# Mutational analysis of a minibinder against a bacterial AMP-binding protein

The site on this AMP-binding protein from Ligilactobacillus acidipiscis posed a problem of mixed chemistry: nonpolar side chains lay among polar and charged groups. A binder had to cover the former without depriving the latter of partners as water was displaced. All structures and outcomes below were computed rather than measured, with binding judged by scoring predicted interfaces.

Target sequence, possibly a single domain: MQIYSDNIAHYLIQQKLPIGSPVIVYGGQTFSMLACFLGVVKAGHPYIPVDDQSSPQRLVDISQRSGAEFCLALANLPVDLEDINLVKDEKIKKIFATAHQNADKRIFTQETDIFYPNYFIH

Starting 90-residue minibinder: MSEFSLSFSSSGFEELREEVLSRFDDDPEKREAFEYAFDHLRNFVLDYLKENPDDEDGEEAEKLFIDMLREYFEAFSKGNFSTFIFFEDL

This is the structural model for those sequences.
Amino acid sequence: MQIYSDNIAHYLIQQKLPIGSPVIVYGGQTFSMLACFLGVVKAGHPYIPVDDQSSPQRLVDISQRSGAEFCLALANLPVDLEDINLVKDEKIKKIFATAHQNADKRIFTQETDIFYPNYFIH
Amino acid sequence: MSEFSLSFSSSGFEELREEVLSRFDDDPEKREAFEYAFDHLRNFVLDYLKENPDDEDGEEAEKLFIDMLREYFEAFSKGNFSTFIFFEDL
């Protein structure tokens, strides 16, 4: 499990996202979803969990209000999201399988004090 | 059945919660952020286990989740990771 979340974190750090920018994680209640949540946080970014039973309207609203530039989609999206980098399940599985023998230290070297509590309650 | 249910419901998650909260006694913003993150991740794990009750790896998965959460929140308590977004009422 630690290897899967580390591989996600390594991938996201290489994308050079804006500091503190959120990453949408879309999918059902699977072990891979947890690995993605932890991988996003290990990369120094907040995650936005969106269940695959959510309405297309809710997903669009979250995307627009959050300003997220990346979406890790462990299931097919019910709607196209504009101006977002979509990482589909087949690529996520390849990222999980990638061996990063030089990533034995934690990747969380960037410090941010940004908290987004209850940002999208409604 | 009942002993298994008791194991899931009380010791691992509550022990972790108490351990991490003690580190934020003087920081209400970090306590609030931790509570949201902990509740979300705990509920996610419990829902996964409910939907996969016959998974032979269920007890191993719970232990792995608790260990991963502990490792994650230990880093969070040291200030190395300070960002979360959670949607509880979406």

Initially, the binder's third and fourth helices covered target Phe31, Leu34, Phe37, Leu38 and Val41, while its C-terminal loop reached target Pro49 and Arg58. Each trial mutated the best design so far, called the working design, and was compared with it. Residues belong to the binder unless marked as the target's.

## Trial 1: tyrosine in place of Asp47

Predicted affinity was essentially unchanged, and the starting design was kept. Both side chains at this third-helix position lay against target Gln29, so the aromatic ring found no additional partner.

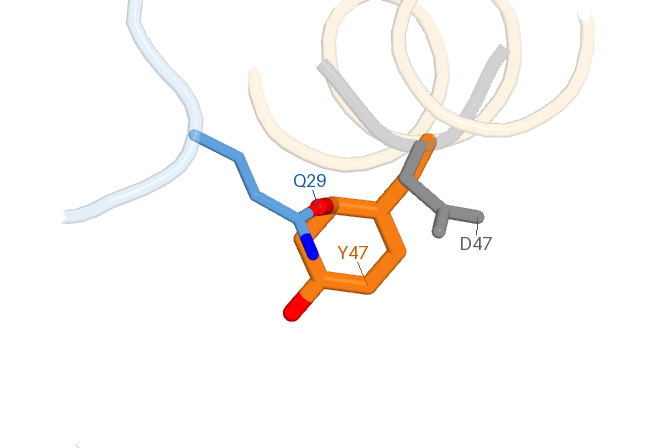
Tyrosine in place of Asp47 near target Gln29, with the old side chain gray, the new one orange and target residues blue. Throughout, dashed lines are the polar contacts of just the one model drawn; the text follows the consensus of the predictions, so the two can differ.

## Trial 2: tyrosine in place of Phe84

The variant scored level with the working design and was dropped. In the C-terminal loop, phenylalanine had rested on target Val41, whereas tyrosine only grazed target Pro46 and Tyr47.

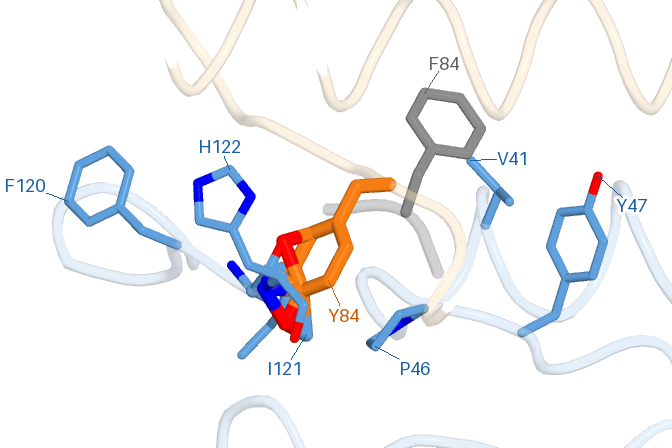
Tyrosine in place of Phe84, with target Val41, Pro46 and Tyr47.

## Trial 3: isoleucine in place of Ala75, methionine in place of Phe84

Predicted affinity rose sharply, and this became the working design. On the fourth helix, Ile75 reached target Val41 and Lys42, where alanine had made no lasting contact. Met84 lay against target Tyr47 and Pro49 instead of Val41. The binder shifted, and Thr83 and Ile85 formed backbone-to-backbone hydrogen bonds with target Tyr47. Added nonpolar burial and this strand-like pairing plausibly explained the gain, though neither mutation was isolated.

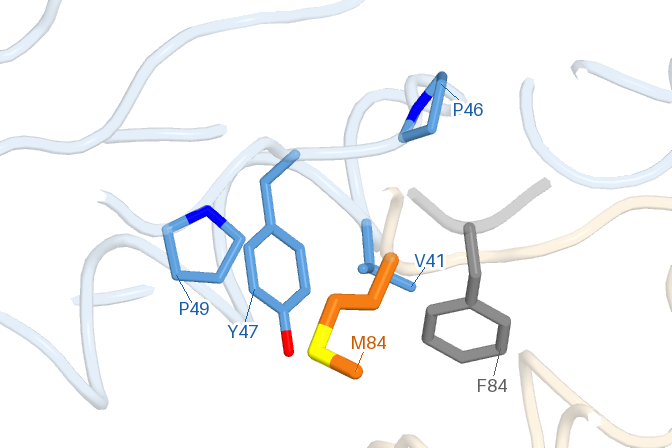
Methionine in place of Phe84, with target Val41, Tyr47 and Pro49.

## Trial 4: glutamate in place of Leu64, histidine in place of Tyr72

These fourth-helix mutations were predicted to destabilize the complex severely and were rejected. His72 kept tyrosine's contacts with target Leu38, Val41 and Tyr47 but lost its hydrogen bond to the last. Glu64 brushed target Met1, where leucine had had no steady partner. Both changes made the helix more polar, and either could have been costly.

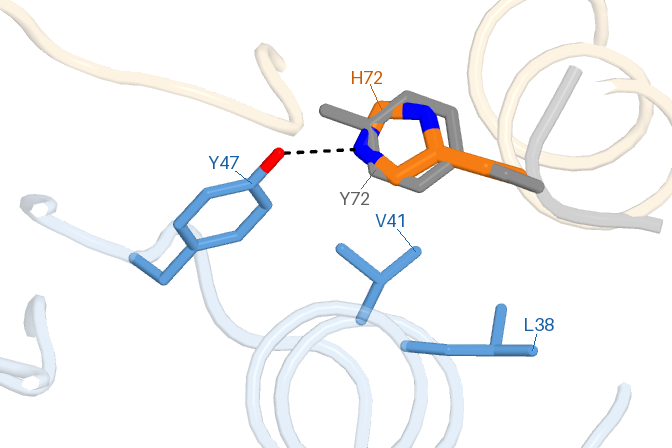
Histidine in place of Tyr72, with target Leu38, Val41 and Tyr47.

## Trial 5: glycine in place of Glu71, aspartate in place of Asn80, proline in place of Phe81, leucine in place of Phe87

Predicted affinity fell steeply, and the set was discarded. The binder moved, and none of the new residues held a target contact. Glu71, on the fourth helix, had formed a salt bridge with target Lys42. In the loop, Asn80 and Phe81 had touched target Tyr116, while Phe87 had nestled among target Ile48, Ile62, Arg65 and Ser66. The cost could not be divided among these losses.

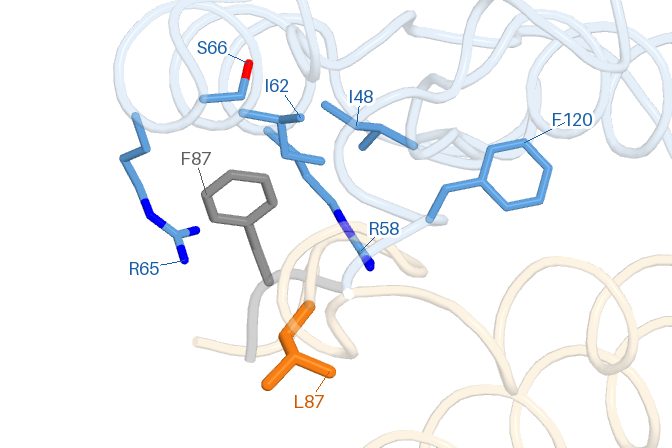
Leucine in place of Phe87, with target Ile48, Arg58, Ile62, Arg65 and Ser66.

## Trial 6: histidine in place of Phe44, aspartate in place of Glu88

The pair scored far below the working design and was not retained. On the third helix, His44 gained hydrogen bonds to target Gln29 and the backbone of target Thr30, but lost phenylalanine's contact with target Phe37. Asp88, in the loop, lost glutamate's faint contacts with target Arg58 and His122. This trial alone could not separate the two effects.

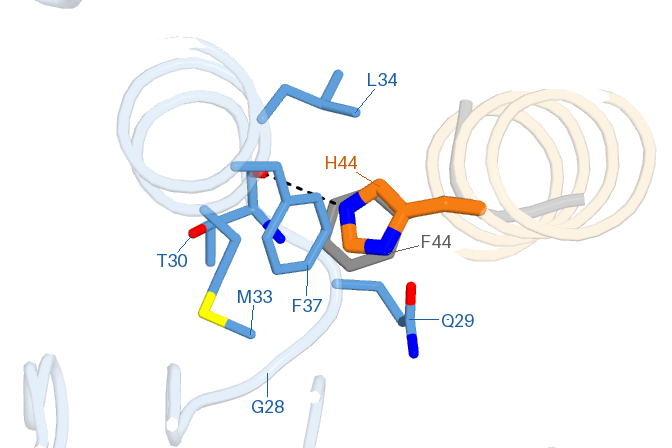
Histidine in place of Phe44, with target Gln29, Thr30 and Phe37.

## Trial 7: asparagine in place of Gly79

Predicted affinity decreased greatly, so glycine stayed. Neither residue engaged the target, although Met84 lost target Pro49 and Phe44 lost target Leu34. Glycine tolerates unusual backbone angles and may have helped position the loop.

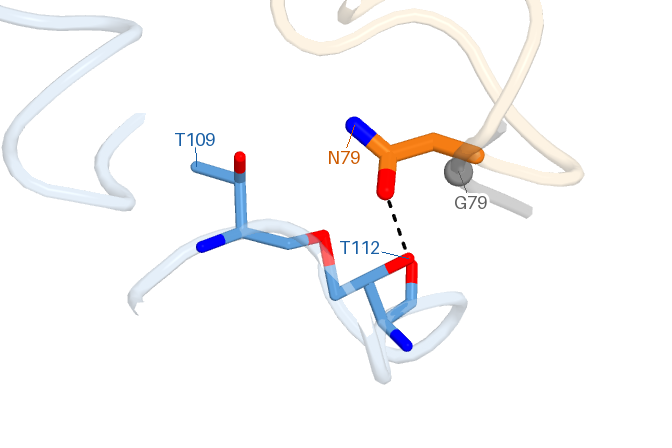
Asparagine in place of Gly79, with target Thr109 and Thr112.

## Trial 8: glutamine in place of Ala37

The variant scored below the working design and was set aside. Neither side chain at this third-helix position held a target contact, so the contacts left the decline unexplained.

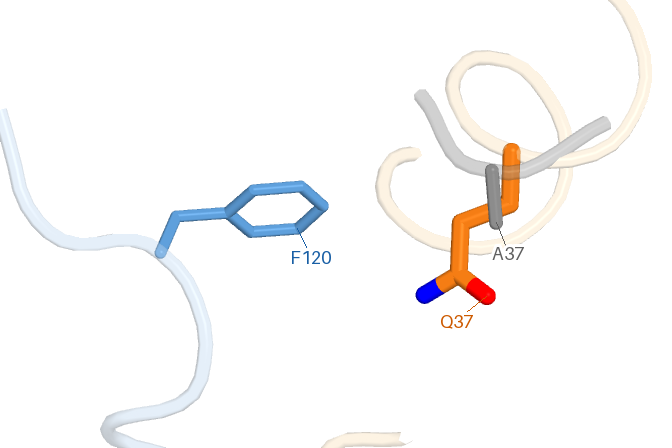
Glutamine in place of Ala37, with target Phe120.

## Trial 9: proline in place of Ser82

This mutation was predicted to stabilize the complex and was carried forward. Like serine, proline only skimmed target Pro46, but neighboring Phe81 gained contacts with target Gly44 and His45. Proline's restricted backbone may have held the loop in a favorable shape.

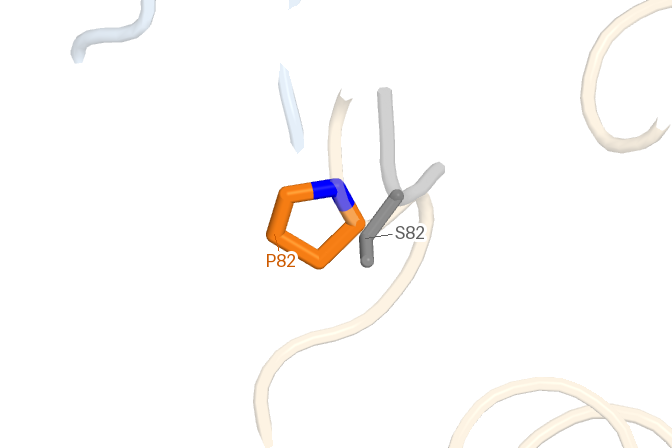
Proline in place of Ser82, with no target residue near enough to be drawn.

## Trial 10: aspartate in place of Glu88

Predicted affinity fell markedly, and glutamate was kept. Neither acid had a steady target partner, yet the binder shifted, losing the hydrogen bond from Asp47 to target Gln29 and the contact of Tyr48 with target Thr30. No local explanation was evident, but this mutation might have accounted for the loss in trial 6.

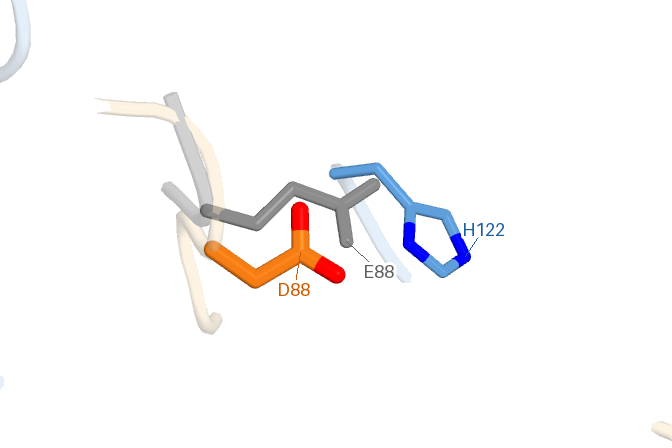
Aspartate in place of Glu88, with target His122.

## Trial 11: histidine in place of Phe44, asparagine in place of Asp47, phenylalanine in place of Tyr48, leucine in place of Phe65

Predicted affinity increased, and all four mutations entered the working design. His44 preserved phenylalanine's contacts with target Gln29, Met33, Leu34 and Phe37 while adding a hydrogen bond to the target Thr30 backbone. Asn47 retained the hydrogen bond to target Gln29. Phe48 extended its coverage from target Thr30 to Phe31, which Leu65, on the fourth helix, still touched after giving up target Leu34. The gain belonged to the set as a whole.

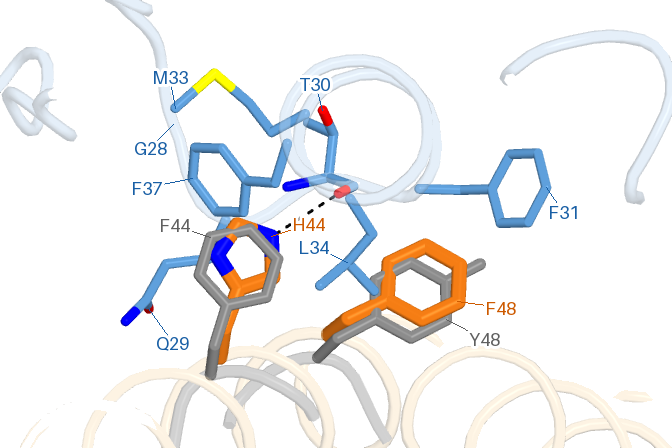
Histidine in place of Phe44 and phenylalanine in place of Tyr48, with target Gln29, Thr30, Phe31 and Phe37.

## Trial 12: valine in place of Leu41, histidine in place of Tyr72

The pair was predicted to destabilize the complex strongly and was rejected. On the third helix, the shorter Val41 contacted target Leu34 instead of Phe37. His72 hydrogen-bonded to target Tyr47 this time but lost target Val41. That bond was evidently insufficient, and poorer nonpolar coverage was a plausible cause.

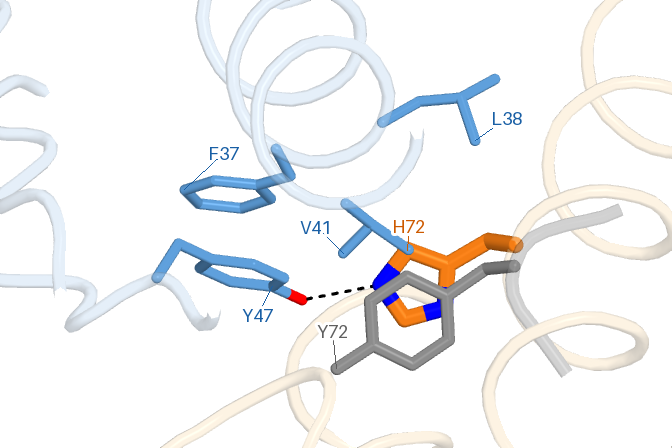
Histidine in place of Tyr72, with target Leu38, Val41 and Tyr47.

## Trial 13: leucine in place of Val45, lysine in place of Asn80, histidine in place of Pro82, glutamine in place of Glu88

This variant scored far below the working design and was dropped. Leu45, on the third helix, lost valine's contact with target Leu34. In the loop, Lys80 remained marginal, His82 reached target Asn118 and Gln88 reached target His122. Phe81 lost target His45, consistent with proline having organized the loop.

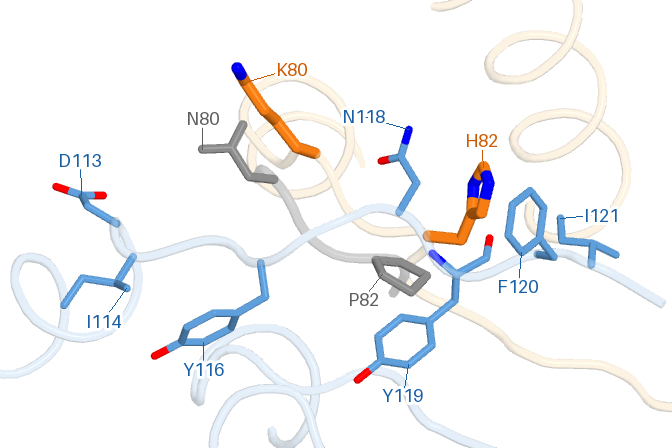
Histidine in place of Pro82 and lysine in place of Asn80, with target Ile114, Tyr116 and Asn118.

## Trial 14: phenylalanine in place of His44

Reverting this residue produced a large fall in predicted affinity, so histidine remained. Phenylalanine touched the same target side chains but could not hydrogen-bond to the target Thr30 backbone. This single mutation isolated histidine's value in the working design and suggested that the bond supplied it.

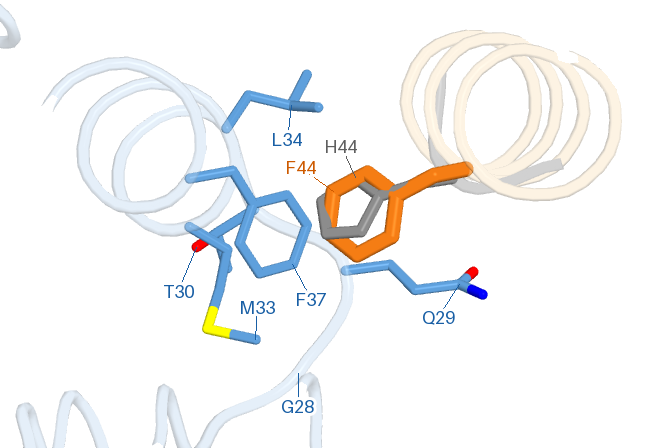
Phenylalanine in place of His44, with target Thr30, Met33, Leu34 and Phe37.

## Trial 15: valine in place of Leu41, phenylalanine in place of His44, tyrosine in place of Phe48, phenylalanine in place of Tyr72

Predicted affinity decreased sharply, and none was adopted. The binder shifted, Val41 lost target Phe37, and Tyr48 lost target Thr30. Phe72 retained only target Leu38, and the hydrogen bonds from positions 44 and 72 disappeared. Since reverting His44 was damaging alone, the cost of the other mutations remained uncertain.

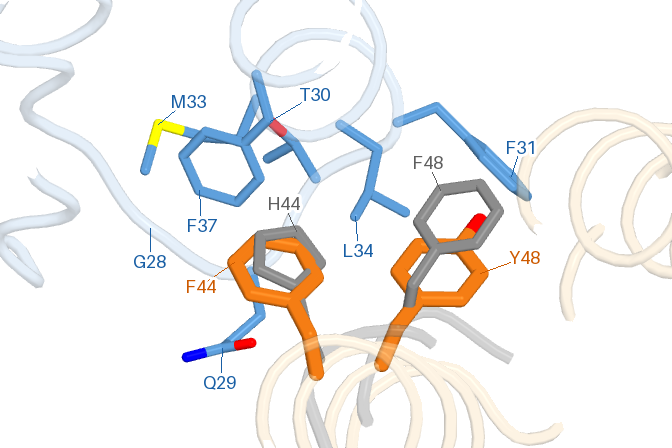
Phenylalanine in place of His44 and tyrosine in place of Phe48, with target Thr30, Phe31 and Phe37.

## Trial 16: methionine in place of Glu71

This mutation was predicted to destabilize the complex substantially, and glutamate was retained. Methionine still lay against target Leu38 and Lys42 and removed a like-charge approach to target Asp6. However, the salt bridge to target Lys42 vanished and the binder moved, suggesting that the attraction had outweighed the repulsion.

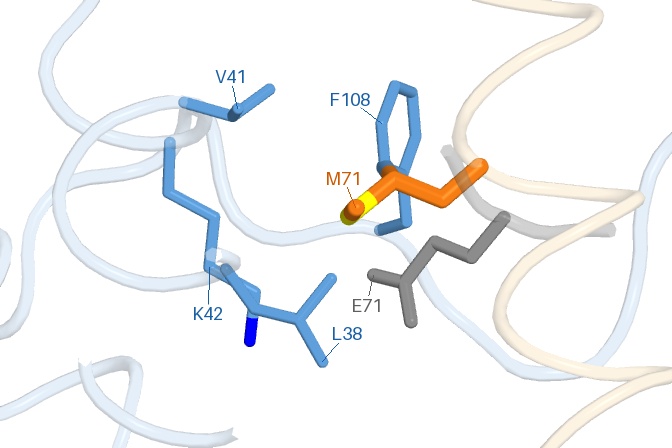
Methionine in place of Glu71, with the old binder overlaid on the new pose beside target Leu38 and Lys42.

## Trial 17: leucine in place of Phe48, methionine in place of Leu64, isoleucine in place of Met68, leucine in place of Phe86

The set scored below the working design and was discarded. Leu48 kept the same partners, and Leu86 met target Pro49 more fully. On the fourth helix, Met64 left target Met1 and only grazed target Phe31, while Ile68 exchanged target Phe31 and Leu34 for Met1. Thinner coverage of that nonpolar patch may have been responsible.

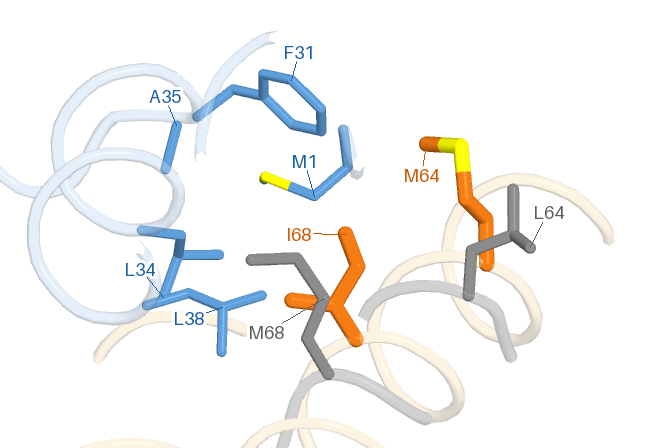
Isoleucine in place of Met68 and methionine in place of Leu64, with target Met1, Phe31 and Leu34.

## Trial 18: methionine in place of Val45, asparagine in place of Gly79

Predicted affinity fell, and the working design stood. Met45 preserved valine's contact with target Leu34, and position 79 again held no target contact. Asparagine was the likelier cause, given trial 7, but methionine was not tested alone.

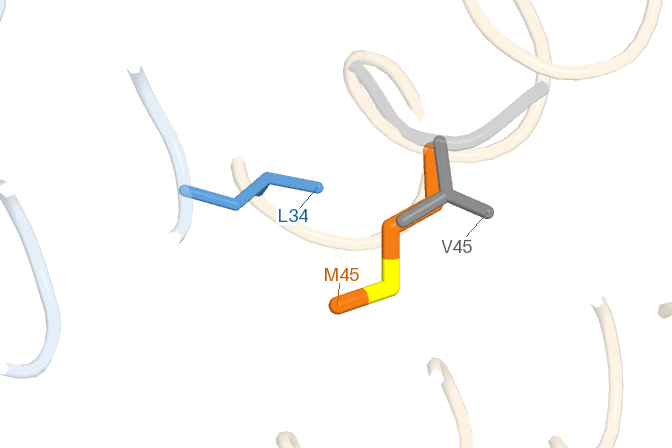
Methionine in place of Val45, with target Leu34.

## Trial 19: aspartate in place of Glu19, aspartate in place of Glu88

Predicted affinity was effectively unchanged, and the pair was not adopted. Position 19, on the second helix, remained without a target partner. Unlike glutamate, Asp88 touched and hydrogen-bonded to target His122. The contrast with trial 10 suggested that its effect depended on the surrounding design.

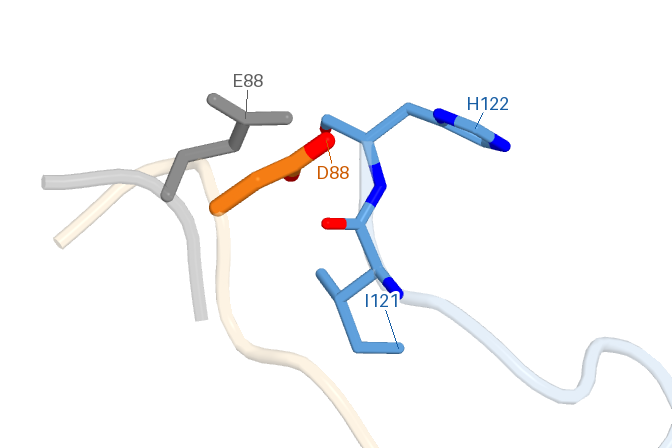
Aspartate in place of Glu88, with target Ile121 and His122.

## The final design

The best design combined the mutations from trials 3, 9 and 11. It scored far above the start, and its interface was predicted with confidence.

Final sequence: MSEFSLSFSSSGFEELREEVLSRFDDDPEKREAFEYAFDHLRNHVLNFLKENPDDEDGEEAEKLLIDMLREYFEIFSKGNFPTMIFFEDL

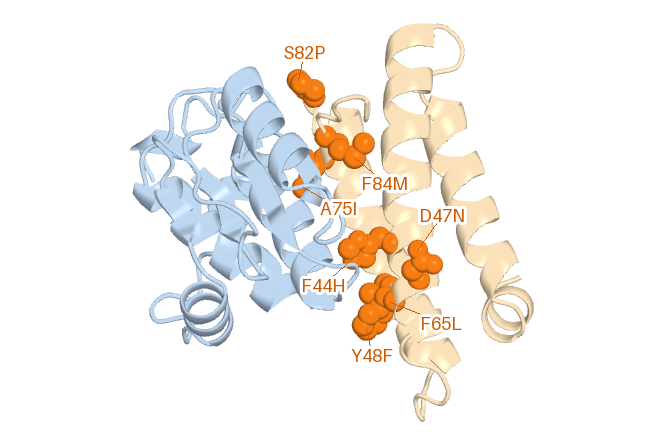
The final complex, with the target pale blue, the binder pale orange and side chains that differ from the start as orange spheres.

## What the predictions favored at this site

The predictions favored broad nonpolar coverage. Leu41 covered target Phe37; Val45, Phe48, Leu65 and Met68 covered target Phe31 and Leu34; and Tyr72 and Ile75 spanned target Leu38 and Val41. In the loop, Met84 lay on target Pro49, and Phe87 sat between target Ile48 and Ile62. Support for these side chains came mostly from combined mutations.

Polar groups were favored where they had specific partners. Single mutations supported a hydrogen-bonding ring at position 44, facing the target Thr30 backbone, and a carboxylate at 71, facing target Lys42. Gly79 and Pro82 appeared to shape the loop whose backbone paired with target Tyr47.

The predictions argued against removing those polar partners, replacing Gly79 with asparagine or Ala37 with glutamine, and, less certainly, shrinking Leu41, Tyr72 or Phe87. Aspartate at position 88 was best avoided too, having accompanied no improvement in any background.